Designing a minibinder for an AraC-like DNA-binding protein

The target is an AraC-like DNA-binding protein from Advenella incenata, or possibly one domain of it.

Target sequence: MFRSGSEADADSTGFTNGVNPSDHCLAGRVPNKQRQARHKLYTDITLWLYLNFGEASLTGTKVAQQFHISVRTLHKLFHEFNDSATFASFLNDIRMRNARNMLRDSLLGHLSVGDIGWLCGFSDSAHFGKVFKKYHSITPGQMRNRAHGDDEPEASC

Starting binder sequence: QKLIEALKERLKKLKKEAKKIFKKIDEIFEILMEIDDDEDDEKIEKLEKELEVLLEKLFDLKSQYNILIKILAKEAEKQQ

Co-folded model of the target and the binder:
Amino acid sequence: MFRSGSEADADSTGFTNGVNPSDHCLAGRVPNKQRQARHKLYTDITLWLYLNFGEASLTGTKVAQQFHISVRTLHKLFHEFNDSATFASFLNDIRMRNARNMLRDSLLGHLSVGDIGWLCGFSDSAHFGKVFKKYHSITPGQMRNRAHGDDEPEASC
Amino acid sequence: QKLIEALKERLKKLKKEAKKIFKKIDEIFEILMEIDDDEDDEKIEKLEKELEVLLEKLFDLKSQYNILIKILAKEAEKQQ
């Protein structure tokens, strides 16, 4: 179990918490500092997703709760820093890239396609297969066969 | 049995490597926290890019570690 130090240090400071909005004409507003704080929060969230993508019940609500923000704030962060992706599509991208890597990894060649799906957060191997084929254009089995059967005659014979 | 031993050994190596990368990440964050926002944009951008590379390496190690832990749990279940 890894304990993230960023939750204790970076998230709690939020930096923007030190700004008192008692005066609308505050000369102390620092747009770059506020954006930096939001950017760091976005980065911490995406890092956390990379570390926890294997959880099957991972939702925007649960992630927002983890970071002590609203779901609306979570969606705004993605809109600001990764406009081409939603929370859901970003998570799916992580899962599909890791599934591909596991299918190609010789240390993991003993694992079934279903096992790899489970490790990537899928409780239903048929569903995993459909999502994988949609994303990678081939089945998980085909991906594995290409990686293990890709015996190129590199020797000049 | 031999698979379990290989997995445990790889977990140990991954944890050791992750510690090294985390130490480098901490050093970069300390430098970034000392730099004023409008003082040196080029230095900040260079450090942020280096941080991104190190974070991706740490991601790979953590992902592999988490995967191997789940695999070990499955293997222990089979032996019960």
């Amino acid at each position: 179990m890894f304990r993230s130090g960023s939750e204790a240090d970076a998230d709690s400071t939020g930096f923007t918490n030190g700004v008192n909005p008692s005066d609308h004409c505050l000369a102390g507003r620092v747009p770059n500092k506020q954006r930096q704080a939001r950017h760091k929060l976005y980065t911490d969230i995406t890092l956390w997703l990379y570390l926890n993508f294997g959880e099957a019940s991972l939702t925007g609500t649960k992630v927002a709760q983890q970071f002590h923000i609203s779901v609306r704030t979570l969606h705004k962060l993605f809109h600001e820093f990764n406009d081409s992706a939603t929370f859901a599509s970003f998570l799916n991208d992580i899962r599909m890239r890791n599934a591909r890597n596991m299918l190609r990894d010789s240390l993991l060649g003993h694992l079934s396609v279903g096992d790899i799906g489970w490790l990537c957060g899928f409780s239903d191997s048929a569903h995993f297969g459909k999502v994988f084929k949609k994303y990678h254009s081939i089945t998980p089995g085909q991906m594995r066969n290409r990686a293990h059967g890709d015996d190129e005659p590199e020797a000049s014979c | 049995q031999k698979l379990i031993e290989a997995l445990k050994e790889r977990l140990k190596k991954l944890k050791k490597e992750a510690k090294k990368i985390f130490k480098k990440i901490d050093e970069i964050f300390e430098i970034l926290m000392e730099i004023d926002d409008d003082e040196d944009d080029e230095k900040i951008e260079k450090l942020e890019k280096e941080l991104e590379v190190l974070l991706e390496k740490l991601f790979d190690l953590k992902s592999q570690y988490n995967i191997l832990i789940k695999i070990l749990a499955k293997e222990a279940e089979k032996q019960q």

Every structure here, and every gain, loss or tie, is estimated by computation rather than measured.

The starting binder is the first incumbent, the design to beat, and the model cannot place it reliably on the target. What happens with the replacements F29I in its first helix and E75R in its second?

Prediction: The effect is negative. This mutant has no dependable placement either, so contacts cannot explain the loss.

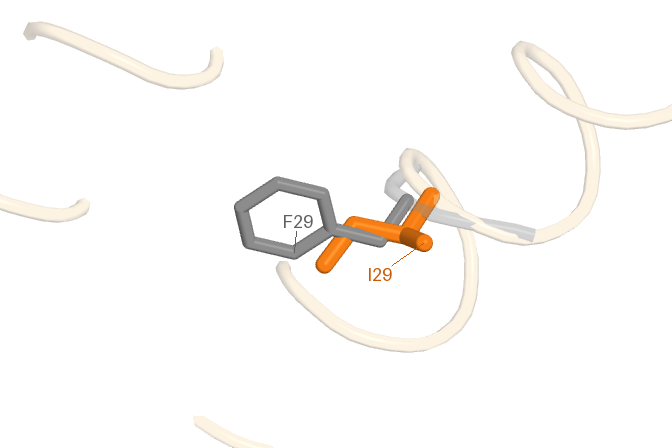
F29I, with the old binder laid onto the new pose and no target residue near enough to draw; close-ups show old side chains in gray, new ones in orange and target residues in blue. These views use one predicted model apiece and draw its polar contacts as dashes; only those that persist from model to model count as bonds in the text.

What about K62D with E75L, both at second-helix positions with no established contacts?

Prediction: Binding is about the same, and the incumbent stays. The mutant does find a position, with D62 against target L51 and L75 grazing target H110, but this brings no clear advantage.

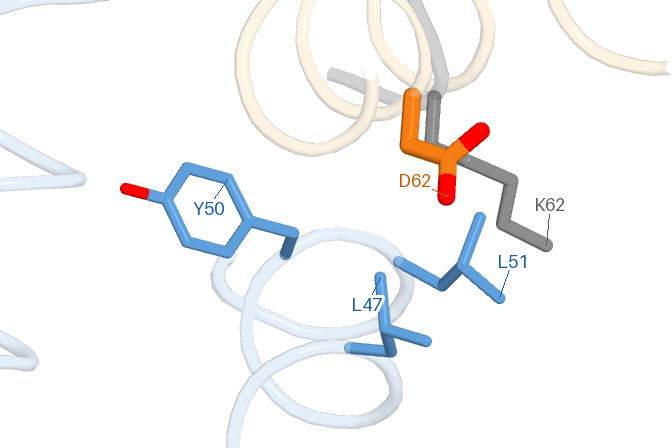
K62D near target L47, Y50 and L51, with the old binder laid onto the new pose.

How does the unplaced starting binder respond to Y65F, I67N and E75L, all in the second helix?

Prediction: Binding is weaker. The placement remains uncertain and offers no explanation.

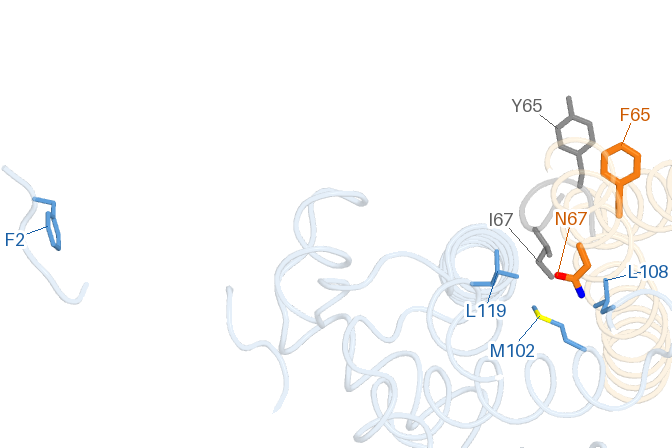
I67N and Y65F, with target F2, M102, L108 and L119.

Still without known contacts, what follows from D37Y in the connecting loop, plus F59L and N66L in the second helix?

Prediction: The effect is negative. Again no trustworthy interface emerges from which to read a cause.

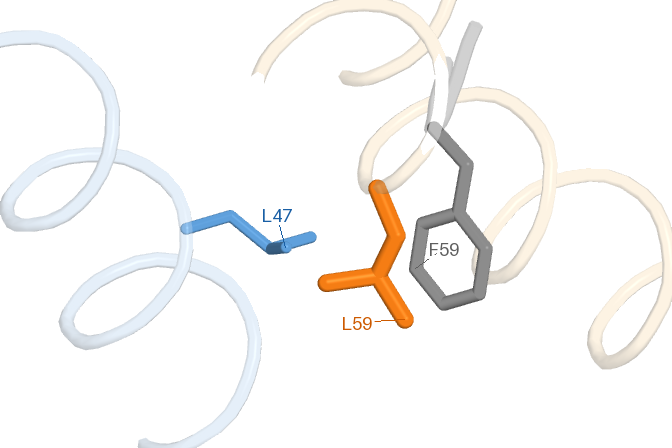
F59L near target L47, with the old binder laid onto the new pose.

What do F59Y, N66H and K74R do to the starting binder, where none of these second-helix positions has a known partner?

Prediction: Binding is much stronger, and this mutant becomes the incumbent, with a well-defined pose. Y59 hydrogen-bonds to target T46 and packs against T46, L47 and Y50. H66 lies along target L51 through G54, hydrogen-bonding to the backbone of L51 and G54. R74 forms a salt bridge with target D115 and rests on W118. Each pairs a flat packing surface with polar atoms, which may help fix the helix in place, though their separate shares are unknown.

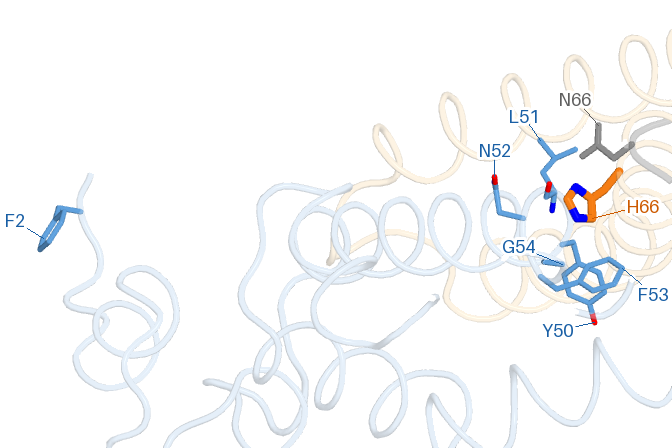
N66H, with target F2, Y50, L51, N52, F53 and G54.

In the new incumbent's first helix, F29 packs against target H39, K40 and T43. Binder L32 touches target Q36 and makes a backbone hydrogen bond to N32. What is the effect of F29M with L32E?

Prediction: It is strongly negative. Neither new residue keeps a lasting contact, the binder shifts, and its F22 and M33 lose packing too. Bulky nonpolar side chains probably hold this end against the target.

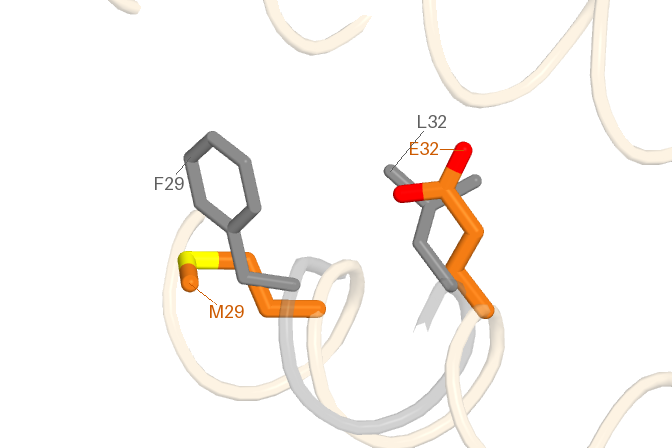
F29M and L32E, with the old binder laid onto the new pose and no target residue near enough to draw.

Binder L7 has no regular partner, while L55 in the second helix sits against target T43 and L47. How do L7A and L55Q fare?

Prediction: Binding is much weaker, and the pose becomes unreliable. A polar amide likely suits that largely nonpolar patch poorly, although shortening L7 could also matter.

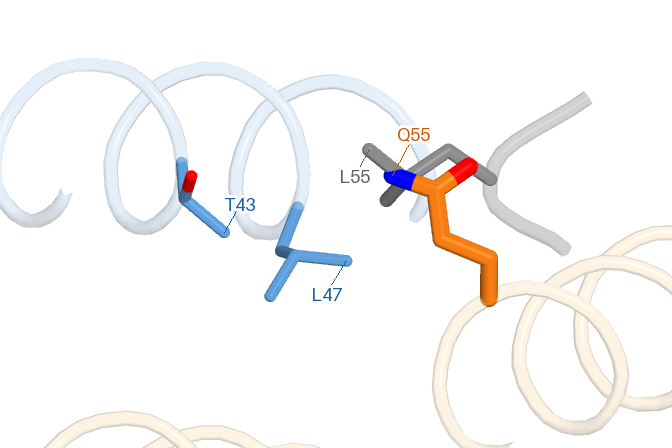
L55Q, with target T43 and L47.

What if that leucine changes through L55M, while Y59F removes the hydroxyl from the binder residue that bonds to target T46 and covers L47 and Y50?

Prediction: The effect is large and negative. M55 keeps only target T43, and F59 only Y50. The pose shifts, and binder F22 and F29 also lose contacts. These conservative replacements suggest that hydrophobicity alone is insufficient: leucine's shape, the hydrogen bond, or both seem to matter.

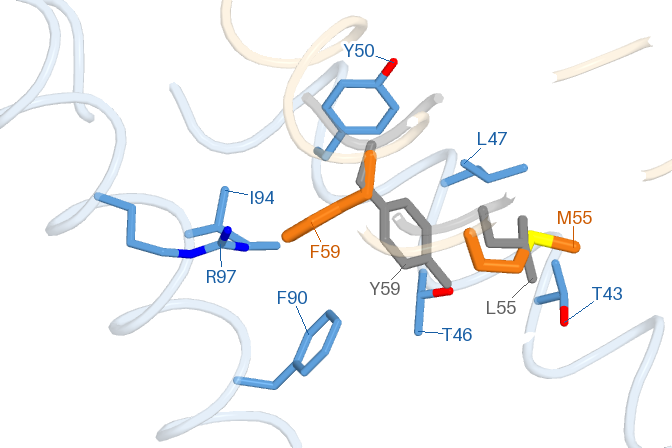
Y59F and L55M, with target residues including T43, T46, L47 and Y50.

Binder R74 pairs with target D115 and leans on W118, whereas its neighbor E75 holds nothing consistently. Where do R74T and E75A lead?

Prediction: Binding comes out much weaker. T74 only brushes target W118, and A75 has no partner. The lost salt bridge is the likeliest cause, since threonine lacks arginine's charge and reach.

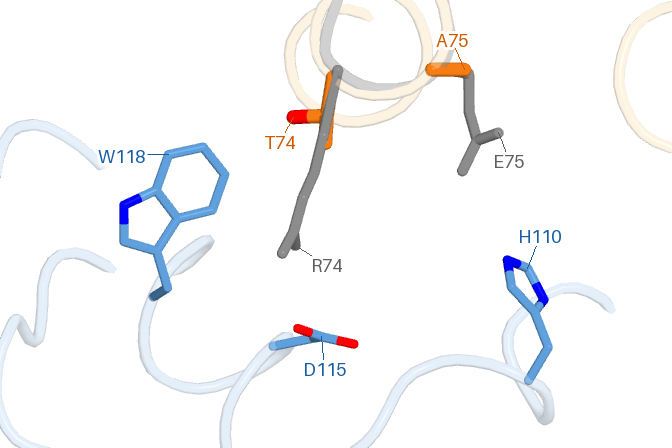
R74T and E75A, with target H110, D115 and W118.

In the second helix, E48 forms a salt bridge with target R35 and a hydrogen bond with Q36. Binder L51 skims target H39, and L55 meets T43 and L47. What comes of E48S, L51V and L55Q?

Prediction: The effect is strongly negative, and the binder no longer settles in a clear position. Removing a charge pair while making a packing residue polar may disrupt both kinds of contact.

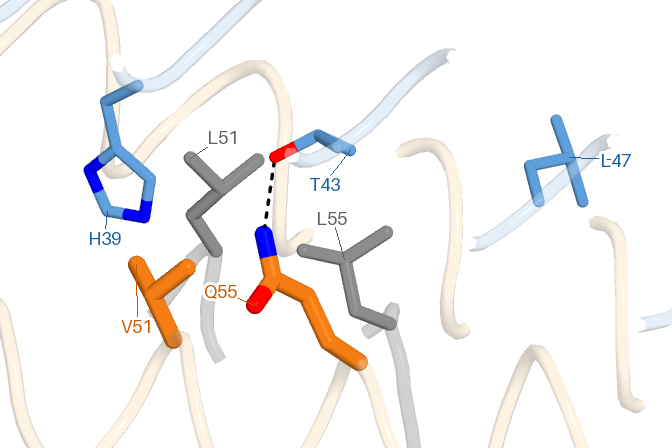
L55Q and L51V, with target H39, T43 and L47.

How does E48S, at the partner of target R35 and Q36, do alongside R10Y and I71F? Binder R10 has no stable contact, and I71 packs against target L119.

Prediction: Binding is far weaker, with no dependable pose. E48S recurs with different companions, which casts suspicion on losing the glutamate without isolating it.

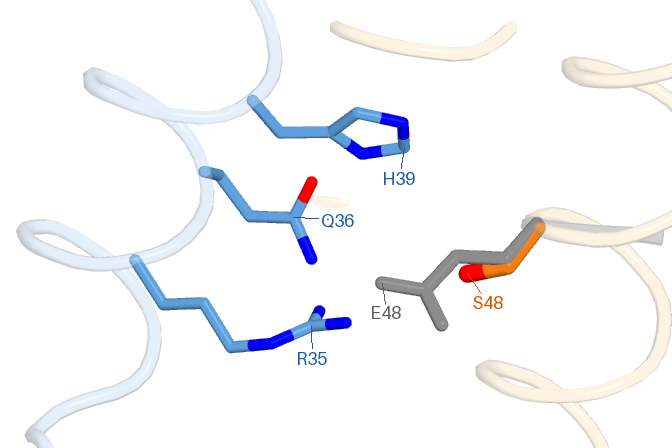
E48S near target R35, Q36 and H39, with the mutant laid onto the earlier design's pose.

Binder H66 bonds to the target backbone at L51 and G54, and I67 packs against target F53, N98 and M102. What do H66F and I67Y bring?

Prediction: The effect is roughly neutral, so the incumbent stays. F66 keeps the packing along target L51 through G54 without the hydrogen bonds. Y67 trades target F53 for L108, while binder K70 loses its bonds to target G54 and W118. A ring may be enough at position 66, or gains and losses may cancel.

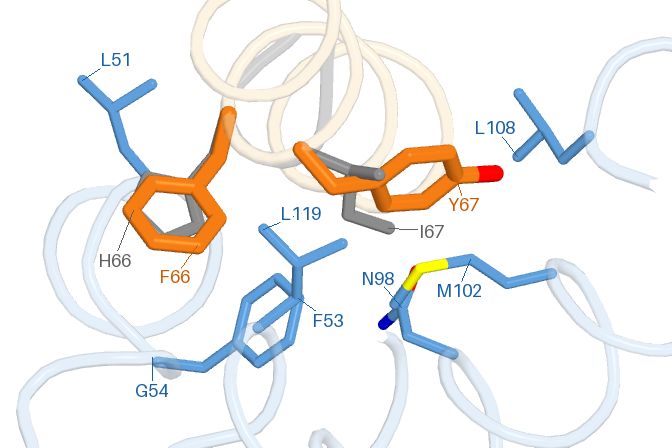
H66F and I67Y, with target residues including L51, F53, G54, N98, M102 and L108.

In the second helix, E52 has no persistent contact. Binder S63 touches target F53, hydrogen-bonds to N98 and shares a backbone hydrogen bond with Y50. What results from E52A and S63G?

Prediction: The effect is positive, and this mutant takes over as incumbent. A52 has no partner, and G63 only grazes serine's former neighbors. Elsewhere, binder L3, A6 and L7 now pack against target L107. Removing a side chain may let the binder settle differently, but the contacts do not clearly explain the gain or assign it to either replacement.

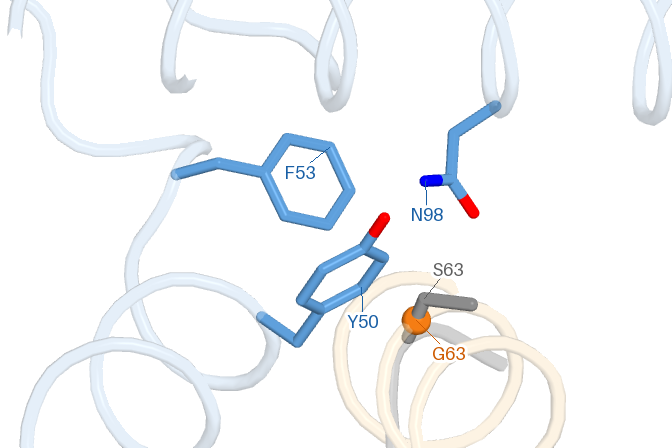
S63G, with target Y50, F53 and N98.

In this incumbent, first-helix M33 lies against target Q36 and K40. Second-helix K70 bonds to the backbone of target G54 and W118 and packs against W118 and L119. What happens with M33D and K70R?

Prediction: Binding is much weaker. R70 retains lysine's contacts and adds a bond to the backbone of target L119, but D33 makes only glancing contact with target K33 and Q36. Binder E48 also loses its bond to Q36. Short, charged aspartate probably cannot replace methionine's packing, though arginine may share the blame.

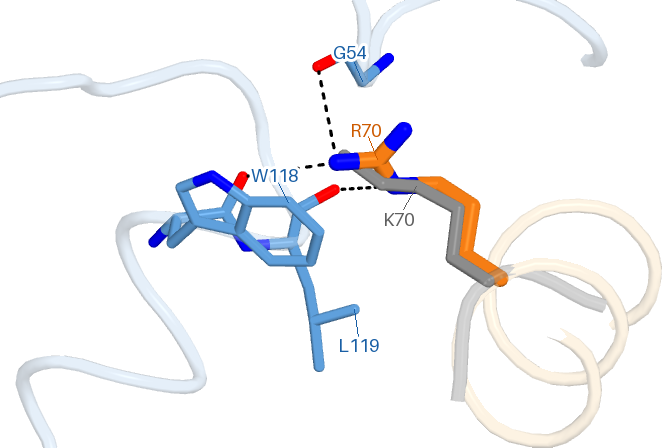
K70R, with target G54, W118 and L119.

What if M33D, at the residue covering target Q36 and K40, comes instead with I71V, at the one touching target L119?

Prediction: Binding is weaker. D33 scarcely reaches target K33, V71 packs against target L108 instead, and binder R74 loses its packing on W118. Both M33D mutants lose ground, which suggests that the methionine is useful.

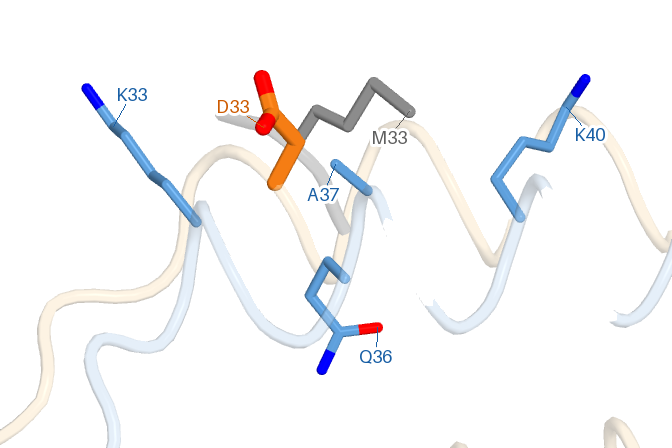
M33D, with target K33, Q36, A37 and K40.

Binder K23 in the first helix and D38 in the loop have no lasting contacts, while E48 engages target R35 and Q36. How do K23R, D38G and E48Y compare with the incumbent?

Prediction: The effect is strongly negative, and the placement becomes uncertain. Tyrosine cannot form the salt bridge, a plausible cause, although a more flexible loop might contribute.

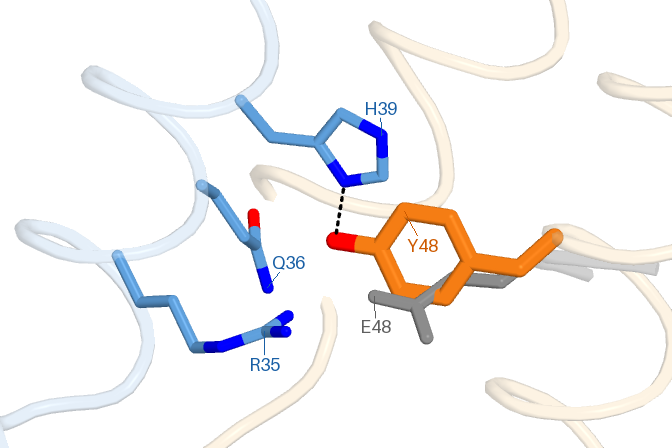
E48Y, with target R35, Q36 and H39.

Binder F29 covers target H39, K40 and T43, and I44 in the second helix lightly touches target N32, R35 and Q36. What follows from F29T and I44S?

Prediction: Binding is far weaker. Neither small polar residue holds a contact, the pose moves, and binder F22 and L32 lose their grip. As with F29M, losing the ring may loosen this end, though neither mutant changes it alone.

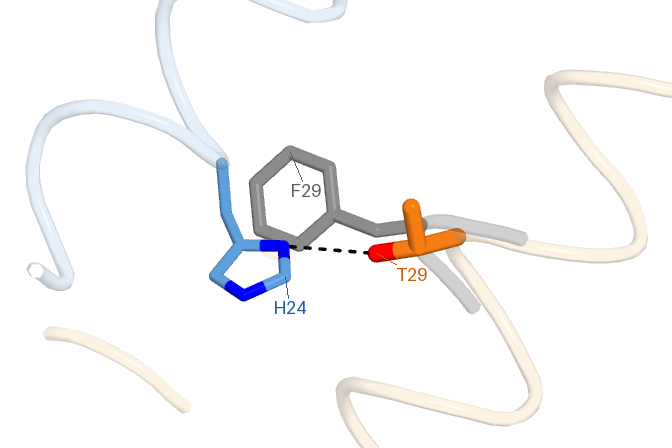
F29T near target H24, with the old binder laid onto the new pose.

The incumbent's R10 now pairs with target D105 and touches L107, its E48 engages target R35 and Q36, and its E56 pairs with target R97. What do R10N, E48G and E56M do?

Prediction: The effect is large and negative, and no reliable pose remains. Each replacement removes a charge used in a salt bridge, so complementary charges probably help position the binder.

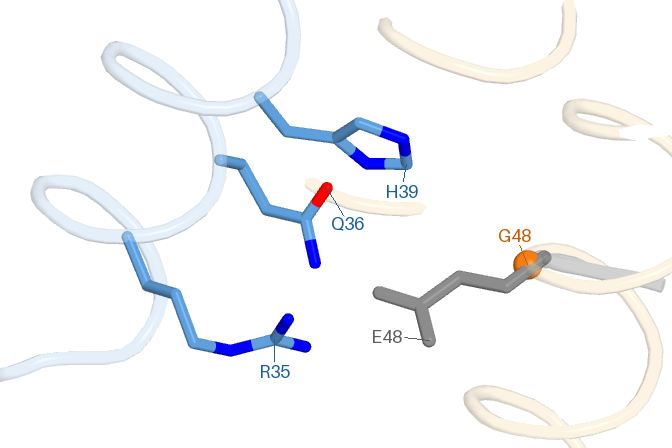
E48G near target R35, Q36 and H39, with the mutant laid onto the earlier design's pose.

Binder L3 rests on target L107 and H110, R10 meets target D105 and L107, and K62 lies across target L47 and L51. What is the outcome of L3K, R10M and K62W?

Prediction: Binding is weaker. W62 keeps lysine's partners and adds target Y50, but K3 and M10 hold nothing, and binder A6 and L7 leave target L107. Releasing the start of the first helix likely outweighs any benefit from tryptophan.

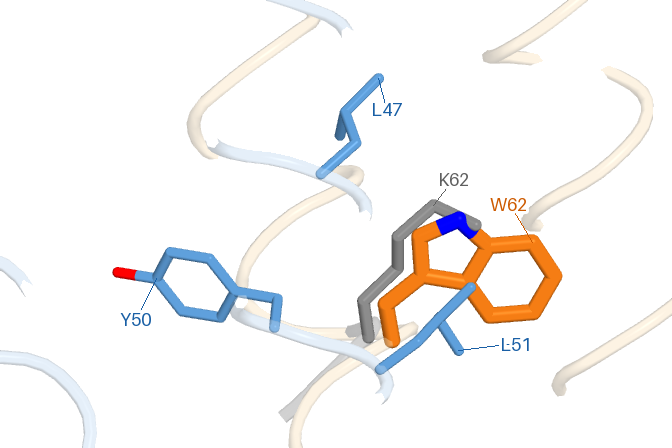
K62W, with target L47, Y50 and L51.

The best design overall carries F59Y, N66H and K74R, followed by E52A and S63G. Its modelled interface is well defined, and its predicted binding is much stronger than the starting binder's.

Final binder sequence: QKLIEALKERLKKLKKEAKKIFKKIDEIFEILMEIDDDEDDEKIEKLEKELAVLLEKLYDLKGQYHILIKILAREAEKQQ

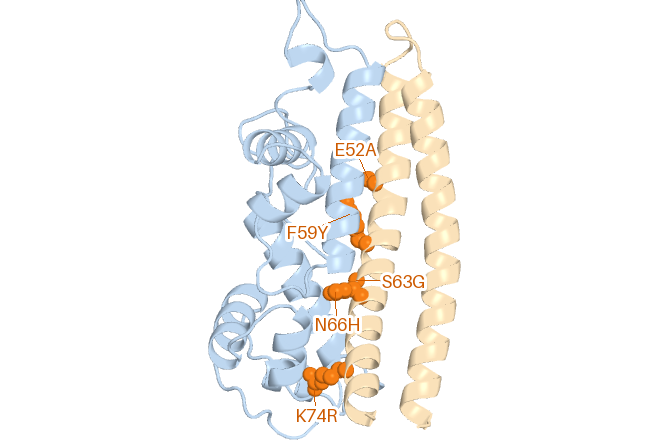
The final complex, with the target pale blue, the binder pale orange and side chains that differ from the start as orange spheres.

What does this target want from a binder? Most evidence comes from combined replacements, so individual preferences are inferences. Along the binder's second helix, the predictions favor leucine at 55 against target T43 and L47, tyrosine at 59 for packing and a hydrogen bond to target T46, and a ring at 66 along target L51 through G54. Glycine at 63, together with alanine at 52, is also favored. Binder I67, K70 and I71 cover the area around target L119.

The predictions also favor complementary charges, especially binder E48 opposite target R35 and binder R74 opposite target D115, with possible help from the binder's R10 and E56. On the first helix, they favor bulky nonpolar F29, L32 and M33 against the target stretch from Q36 to T43, and nonpolar L3, A6 and L7 around target L107. They argue against making these packing residues polar or charged, removing salt-bridge partners, or assuming that a conservative replacement at 55 or 59 is harmless.